Fitting a minibinder to an AraC/XylS-type helical domain

How do you cover an oily protein surface without stranding the charges around it? On the HTH araC/xylS-type domain-containing protein from Acinetobacter, our site mixes flexible methionines and aromatic rings with arginines and acidic side chains. A binder must shield the nonpolar atoms while leaving the charged groups either a partner or access to water.

Target sequence: MDFIELRLDYLHQHPADQSSLQQLAERVNLTERTLARYSQKELGMSLHEWRQRLKVMQAMSLLNAAHSVESIAFDLGYANASAFINMFKRWMGSTPDQFRKRYTVNE

Starting 81-residue minibinder: MEILKRIVDFFLSFAGGDGEEAYRRALELIEKGKKKEVERLFKKAYRKIKKNPRYKSQSPYFEQQYKILLKIYRKIVKERA

Computed backbone of the complex, before any changes:
Amino acid sequence: MDFIELRLDYLHQHPADQSSLQQLAERVNLTERTLARYSQKELGMSLHEWRQRLKVMQAMSLLNAAHSVESIAFDLGYANASAFINMFKRWMGSTPDQFRKRYTVNE
Amino acid sequence: MEILKRIVDFFLSFAGGDGEEAYRRALELIEKGKKKEVERLFKKAYRKIKKNPRYKSQSPYFEQQYKILLKIYRKIVKERA
């Protein structure tokens, strides 16, 4: 495991972190171009896409644990519930509440 | 079905390796109703994720994600039966 993989643990441990690609590249002493190339090589996708998939996965876990949409948005670093709802809907094709109702709520 | 495809894509992308081929195979098995083979593939992908030291600090989230994937898959299979 190389240096960039070590720094990606930081992103997993800090889901609310809003660092730009430039700020992350500075933290690992790389250019943005080098970080982007490394992300494609090591992750098979952009670092931005990786971070979004991680947030969606974490959101699904929190929705399954009955956390409110507002609380989840805050925990994942979104400015408001609407921003989180839009992100979740774009990636999942349903709102967080629709997802919870269909797949996680005990009926 | 579209939500299941999205979750499978997300989950398998974390398992690394031959992701696009694994995703295509998963979709084929799901379409054919091969429930045991689908669940075996999900478990294999989960084991790869667990072994990856990159994800060590996120292990509880990946375990929950695996359980959610199974729950959603089984619900969809039941609805189509």
């Amino acid at each position: 495991m190389d240096f960039i993989e070590l720094r990606l643990d930081y992103l997993h441990q800090h889901p609310a972190d809003q660092s730009s690609l430039q700020q992350l590249a500075e933290r690992v002493n790389l250019t943005e171009r080098t970080l982007a190339r490394y992300s494609q090589k090591e992750l098979g996708m952009s670092l931005h896409e990786w971070r979004q998939r991680l947030k969606v996965m974490q959101a699904m876990s929190l929705l399954n644990a009955a956390h409110s949409v507002e609380s989840i948005a805050f925990d994942l670093g979104y400015a408001n519930a609407s921003a989180f709802i839009n992100m979740f809907k774009r990636w999942m094709g349903s709102t967080p509440d629709q997802f919870r109702k269909r797949y996680t709520v005990n009926e | 079905m579209e939500i299941l495809k999205r979750i499978v894509d997300f989950f398998l992308s974390f398992a690394g390796g031959d992701g696009e081929e694994a995703y295509r195979r998963a979709l084929e098995l799901i379409e054919k109703g091969k429930k045991k083979e689908v669940e075996r593939l999900f478990k294999k992908a989960y084991r790869k994720i667990k072994k990856n030291p990159r994800y060590k600090s996120q292990s509880p989230y990946f375990e929950q994600q695996y359980k959610i994937l199974l729950k959603i898959y089984r619900k969809i299979v039941k609805e189509r039966a």

The binder meets the target with helix 1, helix 4 and a loop. All structures and binding effects described here are computed predictions, with no measurement behind them. Every replacement is in the binder, and each mutant is built on and compared with the baseline, the best design so far.

1. With p.Ile3Val and p.Arg6Lys, predicted affinity stays about level. In helix 1, the shorter Val3 keeps the target's Phe99 and Tyr103 but loses Met92. Lys6 picks up that methionine and, like the arginine, hydrogen bonds to the backbone of target Trp91. The changes look conservative, and neither is kept.

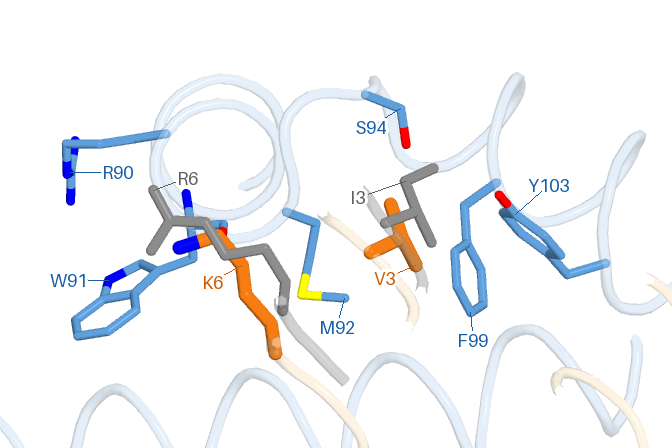
The p.Ile3Val and p.Arg6Lys replacements near target Trp91, Met92, Phe99 and Tyr103, with old side chains gray, new ones orange and target residues blue. Only one of the repeated predictions is pictured each time, with dashes for its possible hydrogen bonds; the text goes by what most predictions agree on, which may be fewer bonds.

2. Combining p.Ile72Leu and p.Glu79Gln lowers predicted affinity. In the baseline's helix 4, Ile72 rests against target Phe99 and Tyr103, while Glu79 forms a salt bridge with target Arg102. Leucine moves the side chain's branch point, and glutamine removes a charge. Either could matter, but the mutant cannot be placed reliably enough to tell.

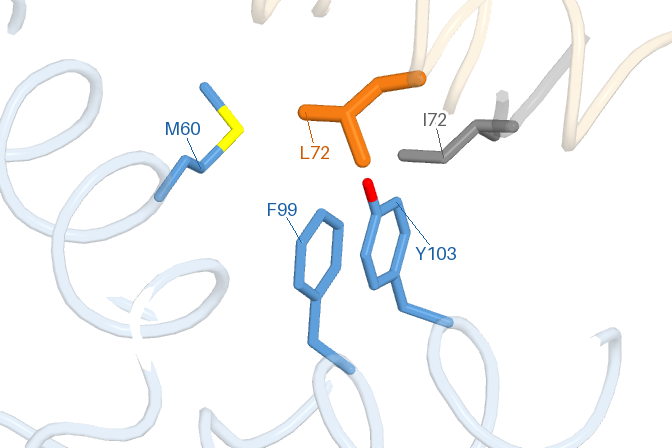
The p.Ile72Leu replacement beside target Met60, Phe99 and Tyr103.

3. Next come p.Ile3Val and p.Tyr61Leu, and predicted affinity rises. Val3 again gives up target Met92. In helix 4, Tyr61 lies against target Gln58, whereas Leu61 also reaches target Met57, a good partner for an aliphatic side chain. Binder Gln58 and Lys71 gain hydrogen bonds to the target backbone. Since Val3 brings no gain in mutant 1, leucine is the likelier contributor, though it is not tested alone. Both replacements enter the baseline.

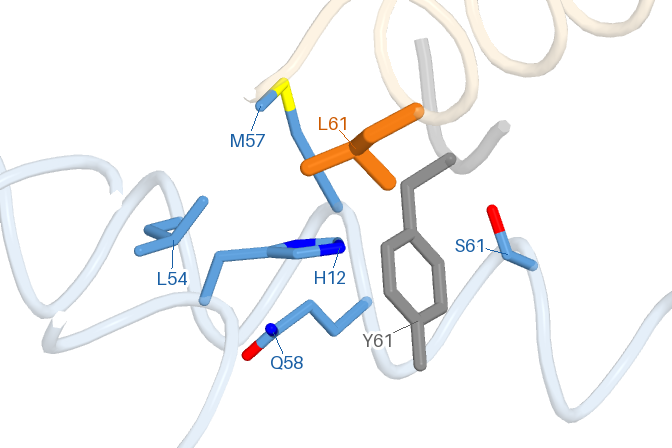
The p.Tyr61Leu replacement among target His12, Leu54, Met57, Gln58 and Ser61.

4. Predicted affinity falls with p.Ser57Gln and p.Leu61Val. In the loop, Gln57 settles against target Asp9, which the serine only grazes. Val61, however, loses leucine's packing on target Met57 and Gln58, and binder Ile68 loses target Asn64. Valine is probably too short to fill the space, so the baseline stands.

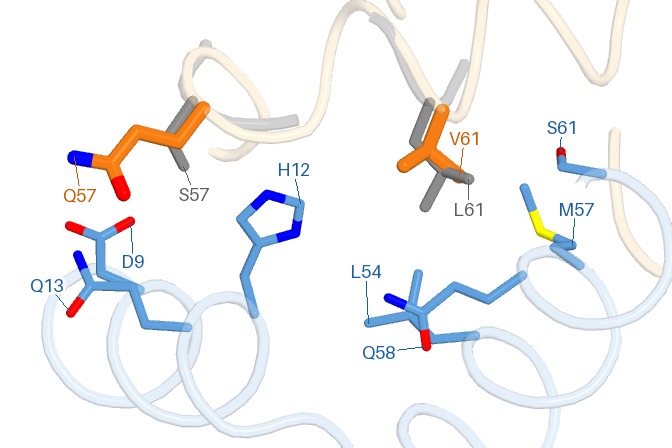
The p.Ser57Gln and p.Leu61Val replacements near target Asp9, His12, Met57 and Gln58.

5. The pairing of p.Ile72Leu with p.Lys75Glu makes predicted affinity fall sharply. Binder Lys75 packs against target Arg102 and Tyr103, close to the arginine's positive charge, so an acid might seem a natural fit. Yet no dependable binding arrangement emerges. Leu72 is common to this result and mutant 2, which casts suspicion on it without clearing Glu75.

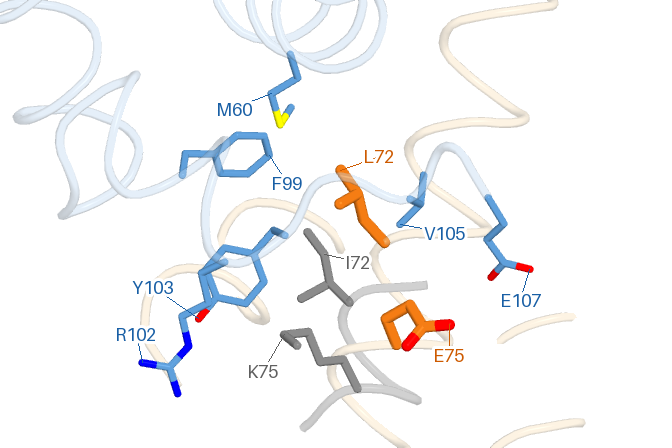
The p.Ile72Leu and p.Lys75Glu replacements near target Phe99, Arg102 and Tyr103.

6. Introducing p.Val3Leu and p.Arg6Val brings a fall in predicted affinity. Leu3 adds target Met92 to its aromatic neighbors. Val6 still touches that methionine but cannot make arginine's hydrogen bonds to the backbone of target Arg90 and Trp91, and binder Phe10 loses Met92. The missing hydrogen bonds plausibly outweigh the extra packing.

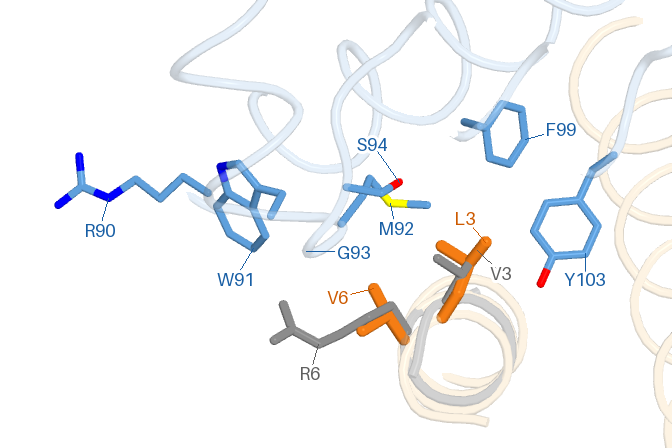
The p.Val3Leu and p.Arg6Val replacements around target Arg90, Trp91, Met92, Phe99 and Tyr103.

7. With p.Phe14Ala and p.Glu79Arg, predicted affinity drops steeply. Phe14 in helix 1 covers target Trp50, Arg53 and Met57, a surface that alanine's methyl group can hardly reach. Meanwhile, Arg79 turns the salt bridge with target Arg102 into a meeting of two positive charges. The binder shifts position, and its Phe10 leaves target Trp91 and Met92. Both replacements could be costly.

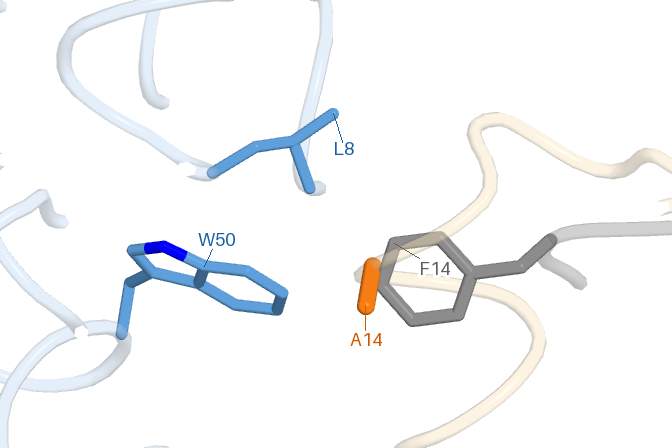
The p.Phe14Ala replacement near target Leu8 and Trp50, with the old binder overlaid on the new pose.

8. A mutant carrying p.Gln58Ile and p.Lys71Asn shows little change in predicted affinity. In the loop, Ile58 surrenders a hydrogen bond to the backbone of target Leu8, keeps His12 and adds packing on Trp50. Asn71 in helix 4 loses lysine's bond to the backbone of target Thr104. New nonpolar contact may offset these losses, and the baseline is retained.

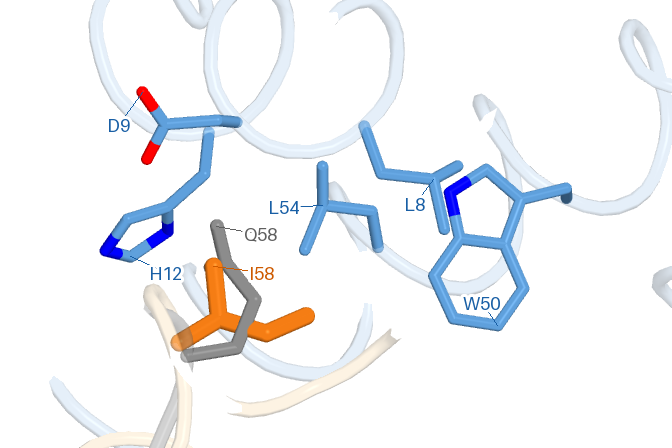
The p.Gln58Ile replacement beside target Leu8, His12 and Trp50.

9. When p.Ile7Phe joins p.Ile72Val, predicted affinity rises sharply. Both keep their partners: target Met60 and Met92 for position 7 in helix 1, and target Phe99 and Tyr103 for position 72. Binder Phe10 trades target Met92 for Met57 and Met60. Methionines pack well against aromatic faces, and the smaller valine may let the helices settle, but the contacts alone explain little of so large a gain. The pair goes into the baseline, with the credit undivided.

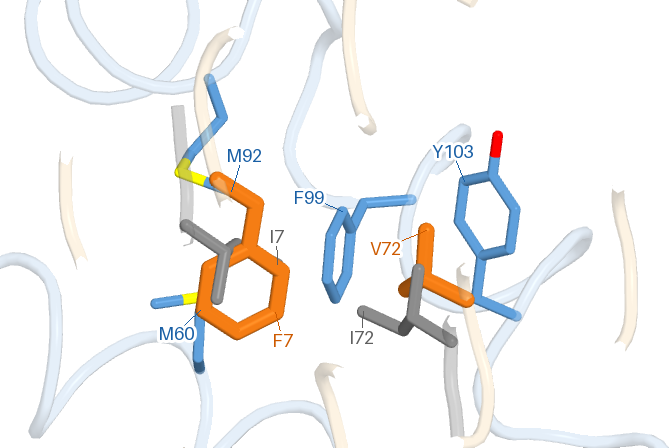
The p.Ile7Phe and p.Ile72Val replacements against target Met60, Met92, Phe99 and Tyr103.

10. Predicted affinity holds roughly steady with p.Phe14Gln and p.Gln58Leu. Gln14 exchanges packing on target Arg53 and Met57 for a hydrogen bond to Trp50. Leu58 makes the opposite trade, dropping hydrogen bonds to target Leu8 and His12 while packing on both and on Trp50. Binder Phe10 also loses some contacts. Gains and losses may cancel, and neither replacement is adopted.

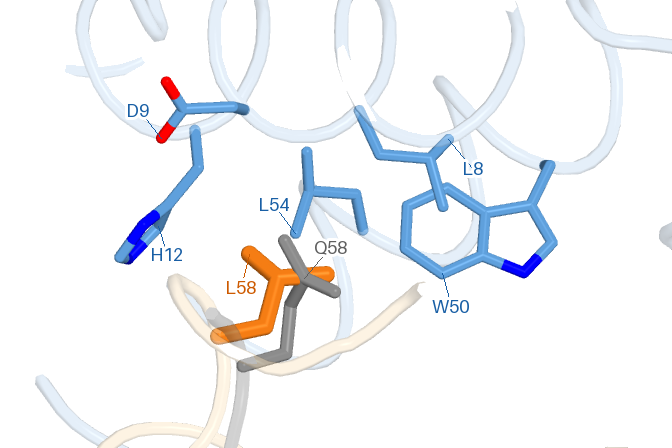
The p.Gln58Leu replacement near target Leu8, His12 and Trp50.

11. Together, p.Arg54Val and p.Ile76Val raise predicted affinity. In the loop, Arg54 hydrogen bonds to the backbone of target Glu42 and lies against Glu42 and Leu43. Val54 instead nestles against target Ile4, Glu5 and Leu43, and binder Tyr55 gains target Leu8 and Leu43. Val76 in helix 4 lets go of target Tyr103, so the loop's new nonpolar packing seems the likelier source of the gain. Both are carried forward.

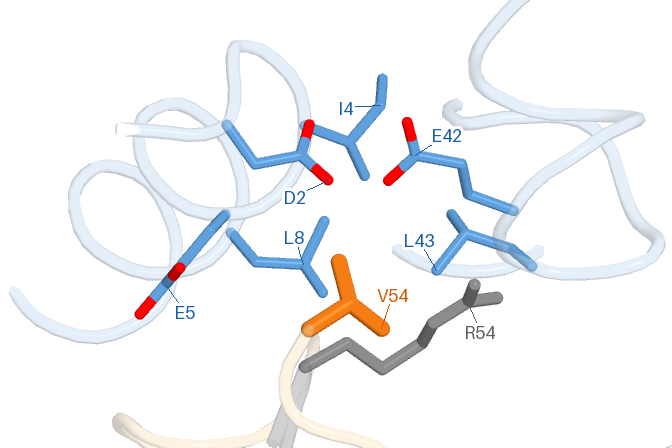
The p.Arg54Val replacement among target Ile4, Glu5, Leu8, Glu42 and Leu43.

12. After p.Phe10Leu and p.Asn52Arg, predicted affinity is essentially unchanged. Leu10 in helix 1 keeps target Arg53, Val56 and Trp91 but loses the ring's contacts with Met57 and Met60. In the loop, Arg52 hydrogen bonds to the backbone of target Glu42, which asparagine scarcely reaches. That bond may make up for the thinner packing. The baseline stays.

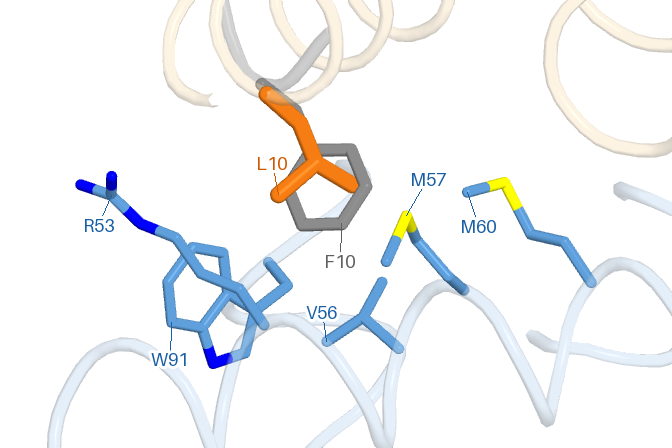
The p.Phe10Leu replacement facing target Arg53, Val56, Met57, Met60 and Trp91.

13. The replacements p.Val54Leu and p.Val72Tyr send predicted affinity down. Leu54 keeps target Ile4 and Glu5 but swaps the nonpolar Leu43 for Glu42. Tyr72 keeps target Tyr103 but touches Arg102 in place of Phe99, and binder Ile68 loses target Met60. Both larger side chains give up a hydrophobic partner, suggesting a poorer fit than valine's.

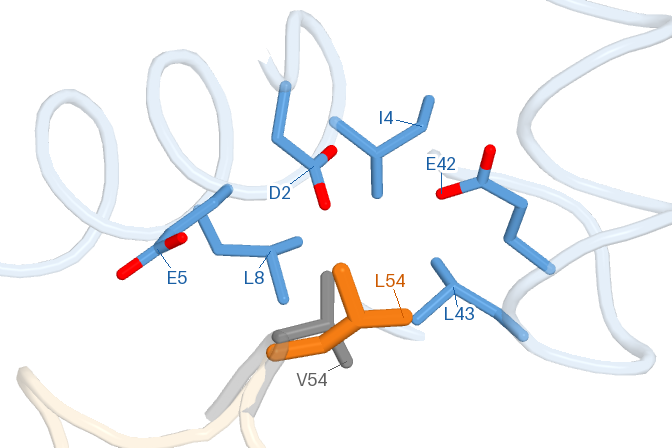
The p.Val54Leu replacement near target Ile4, Glu5, Glu42 and Leu43.

14. Predicted affinity falls with p.Lys71Arg and p.Val72Leu. Arg71 loses lysine's current hydrogen bond to target Asn64 and makes only glancing contact nearby. Leu72 retains target Tyr103 but not Phe99, and binder Ile68 again leaves target Met60. As in mutants 2 and 5, leucine has a companion replacement, but the pattern suggests that position 72 prefers the beta-branched shape of valine or isoleucine.

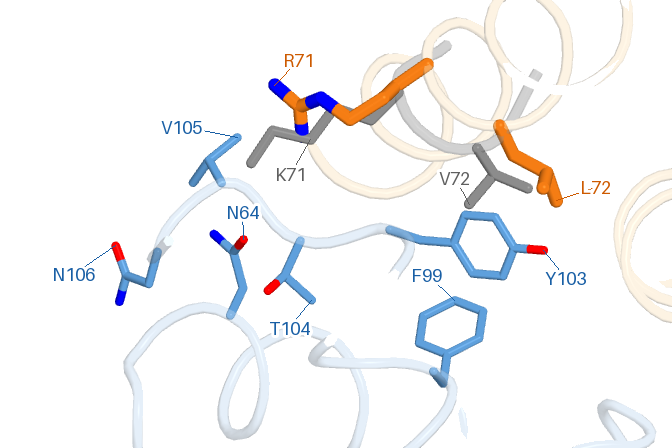
The p.Lys71Arg and p.Val72Leu replacements near target Asn64, Phe99 and Tyr103.

15. Pairing p.Phe10Leu with p.Gln65Asn reduces predicted affinity. Leu10 loses only target Met60 this time, while Asn65 in helix 4 preserves glutamine's packing on target Met57 and hydrogen bond to its backbone. Farther off, binder Val54 loses target Glu5 and Leu43, and binder Tyr55 loses target Leu8. Because Leu10 is tolerated in mutant 12, the shorter amide or the absence of Arg52 may matter, though the local contacts do not settle it.

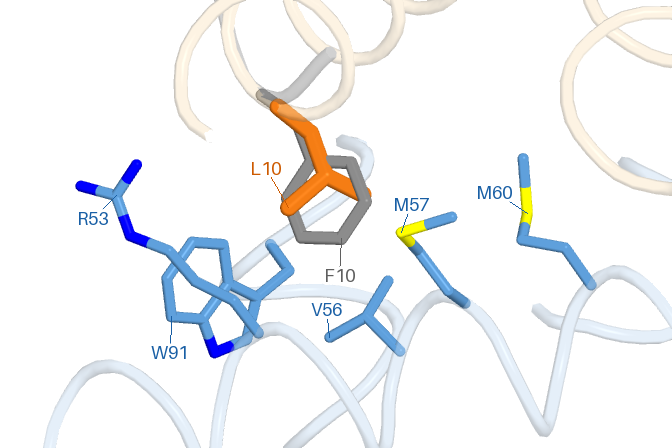
The p.Phe10Leu replacement beside target Arg53, Val56, Met57, Met60 and Trp91.

16. With p.Tyr55Arg and p.Gln58Asp, predicted affinity falls a long way. Arg55 keeps target Trp50 but loses tyrosine's contacts with Leu8 and Leu43. Asp58 makes no lasting contact, whereas glutamine bonds to the backbone of target Leu8 and packs on His12 and Trp50. Binder Val54 and Ser57 lose contacts too. Two charges probably suit this largely nonpolar patch poorly, and both are discarded.

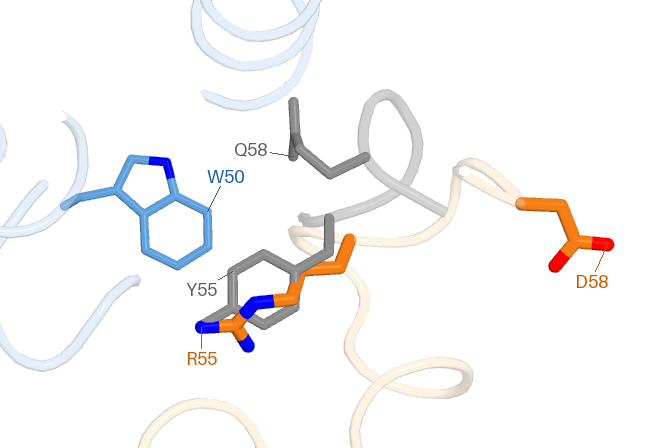
The p.Tyr55Arg and p.Gln58Asp replacements near target Trp50, with the old binder overlaid on the new pose.

The best design overall is mutant 11, which carries p.Ile3Val, p.Ile7Phe, p.Arg54Val, p.Tyr61Leu, p.Ile72Val and p.Ile76Val. Its predicted affinity is far above that of the starting design, and its interface is modelled with confidence.

Final sequence: MEVLKRFVDFFLSFAGGDGEEAYRRALELIEKGKKKEVERLFKKAYRKIKKNPVYKSQSPLFEQQYKILLKVYRKVVKERA

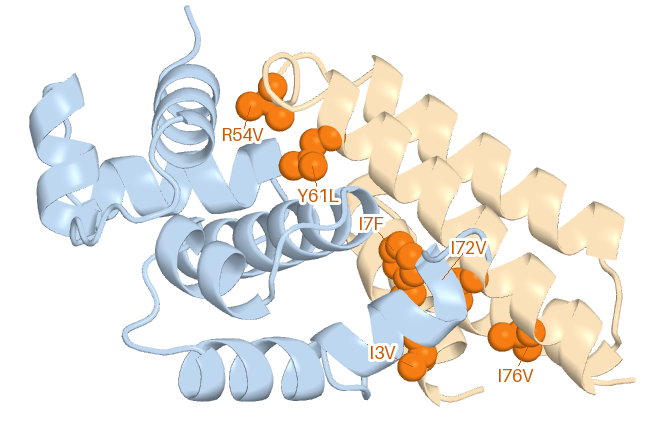
The whole final complex, with the target pale blue, the binder pale orange and the side chains that differ from the start as orange spheres.

So what does this target want? Bearing in mind that every replacement is tested in a pair, the predictions favor aromatic rings along helix 1: Phe7 against target Met60 and Met92, Phe10 across target Arg53, Val56, Met57, Met60 and Trp91, and Phe14 by target Trp50. Leu10 and Gln14 are each tolerated in one pairing, without a gain. Position 6 appears to need a long hydrogen bond donor, such as arginine or lysine, to reach the target backbone.

In the loop, the predictions favor compact Val54 and aromatic Tyr55 over the target's Ile4, Leu8 and Leu43, with an uncharged glutamine, leucine or isoleucine at 58. In helix 4, they favor Leu61 and Gln65 beside target Met57, Ile68 on target Met60, small Val72 against target Phe99 and Tyr103, and Glu79 opposite target Arg102.

The choices to avoid, judging by the mutants whose predicted affinity falls, are leucine or tyrosine at 72, side chains as short as Val6, Ala14 or Val61, new charges at 55 and 58, and loss of the acid at 79.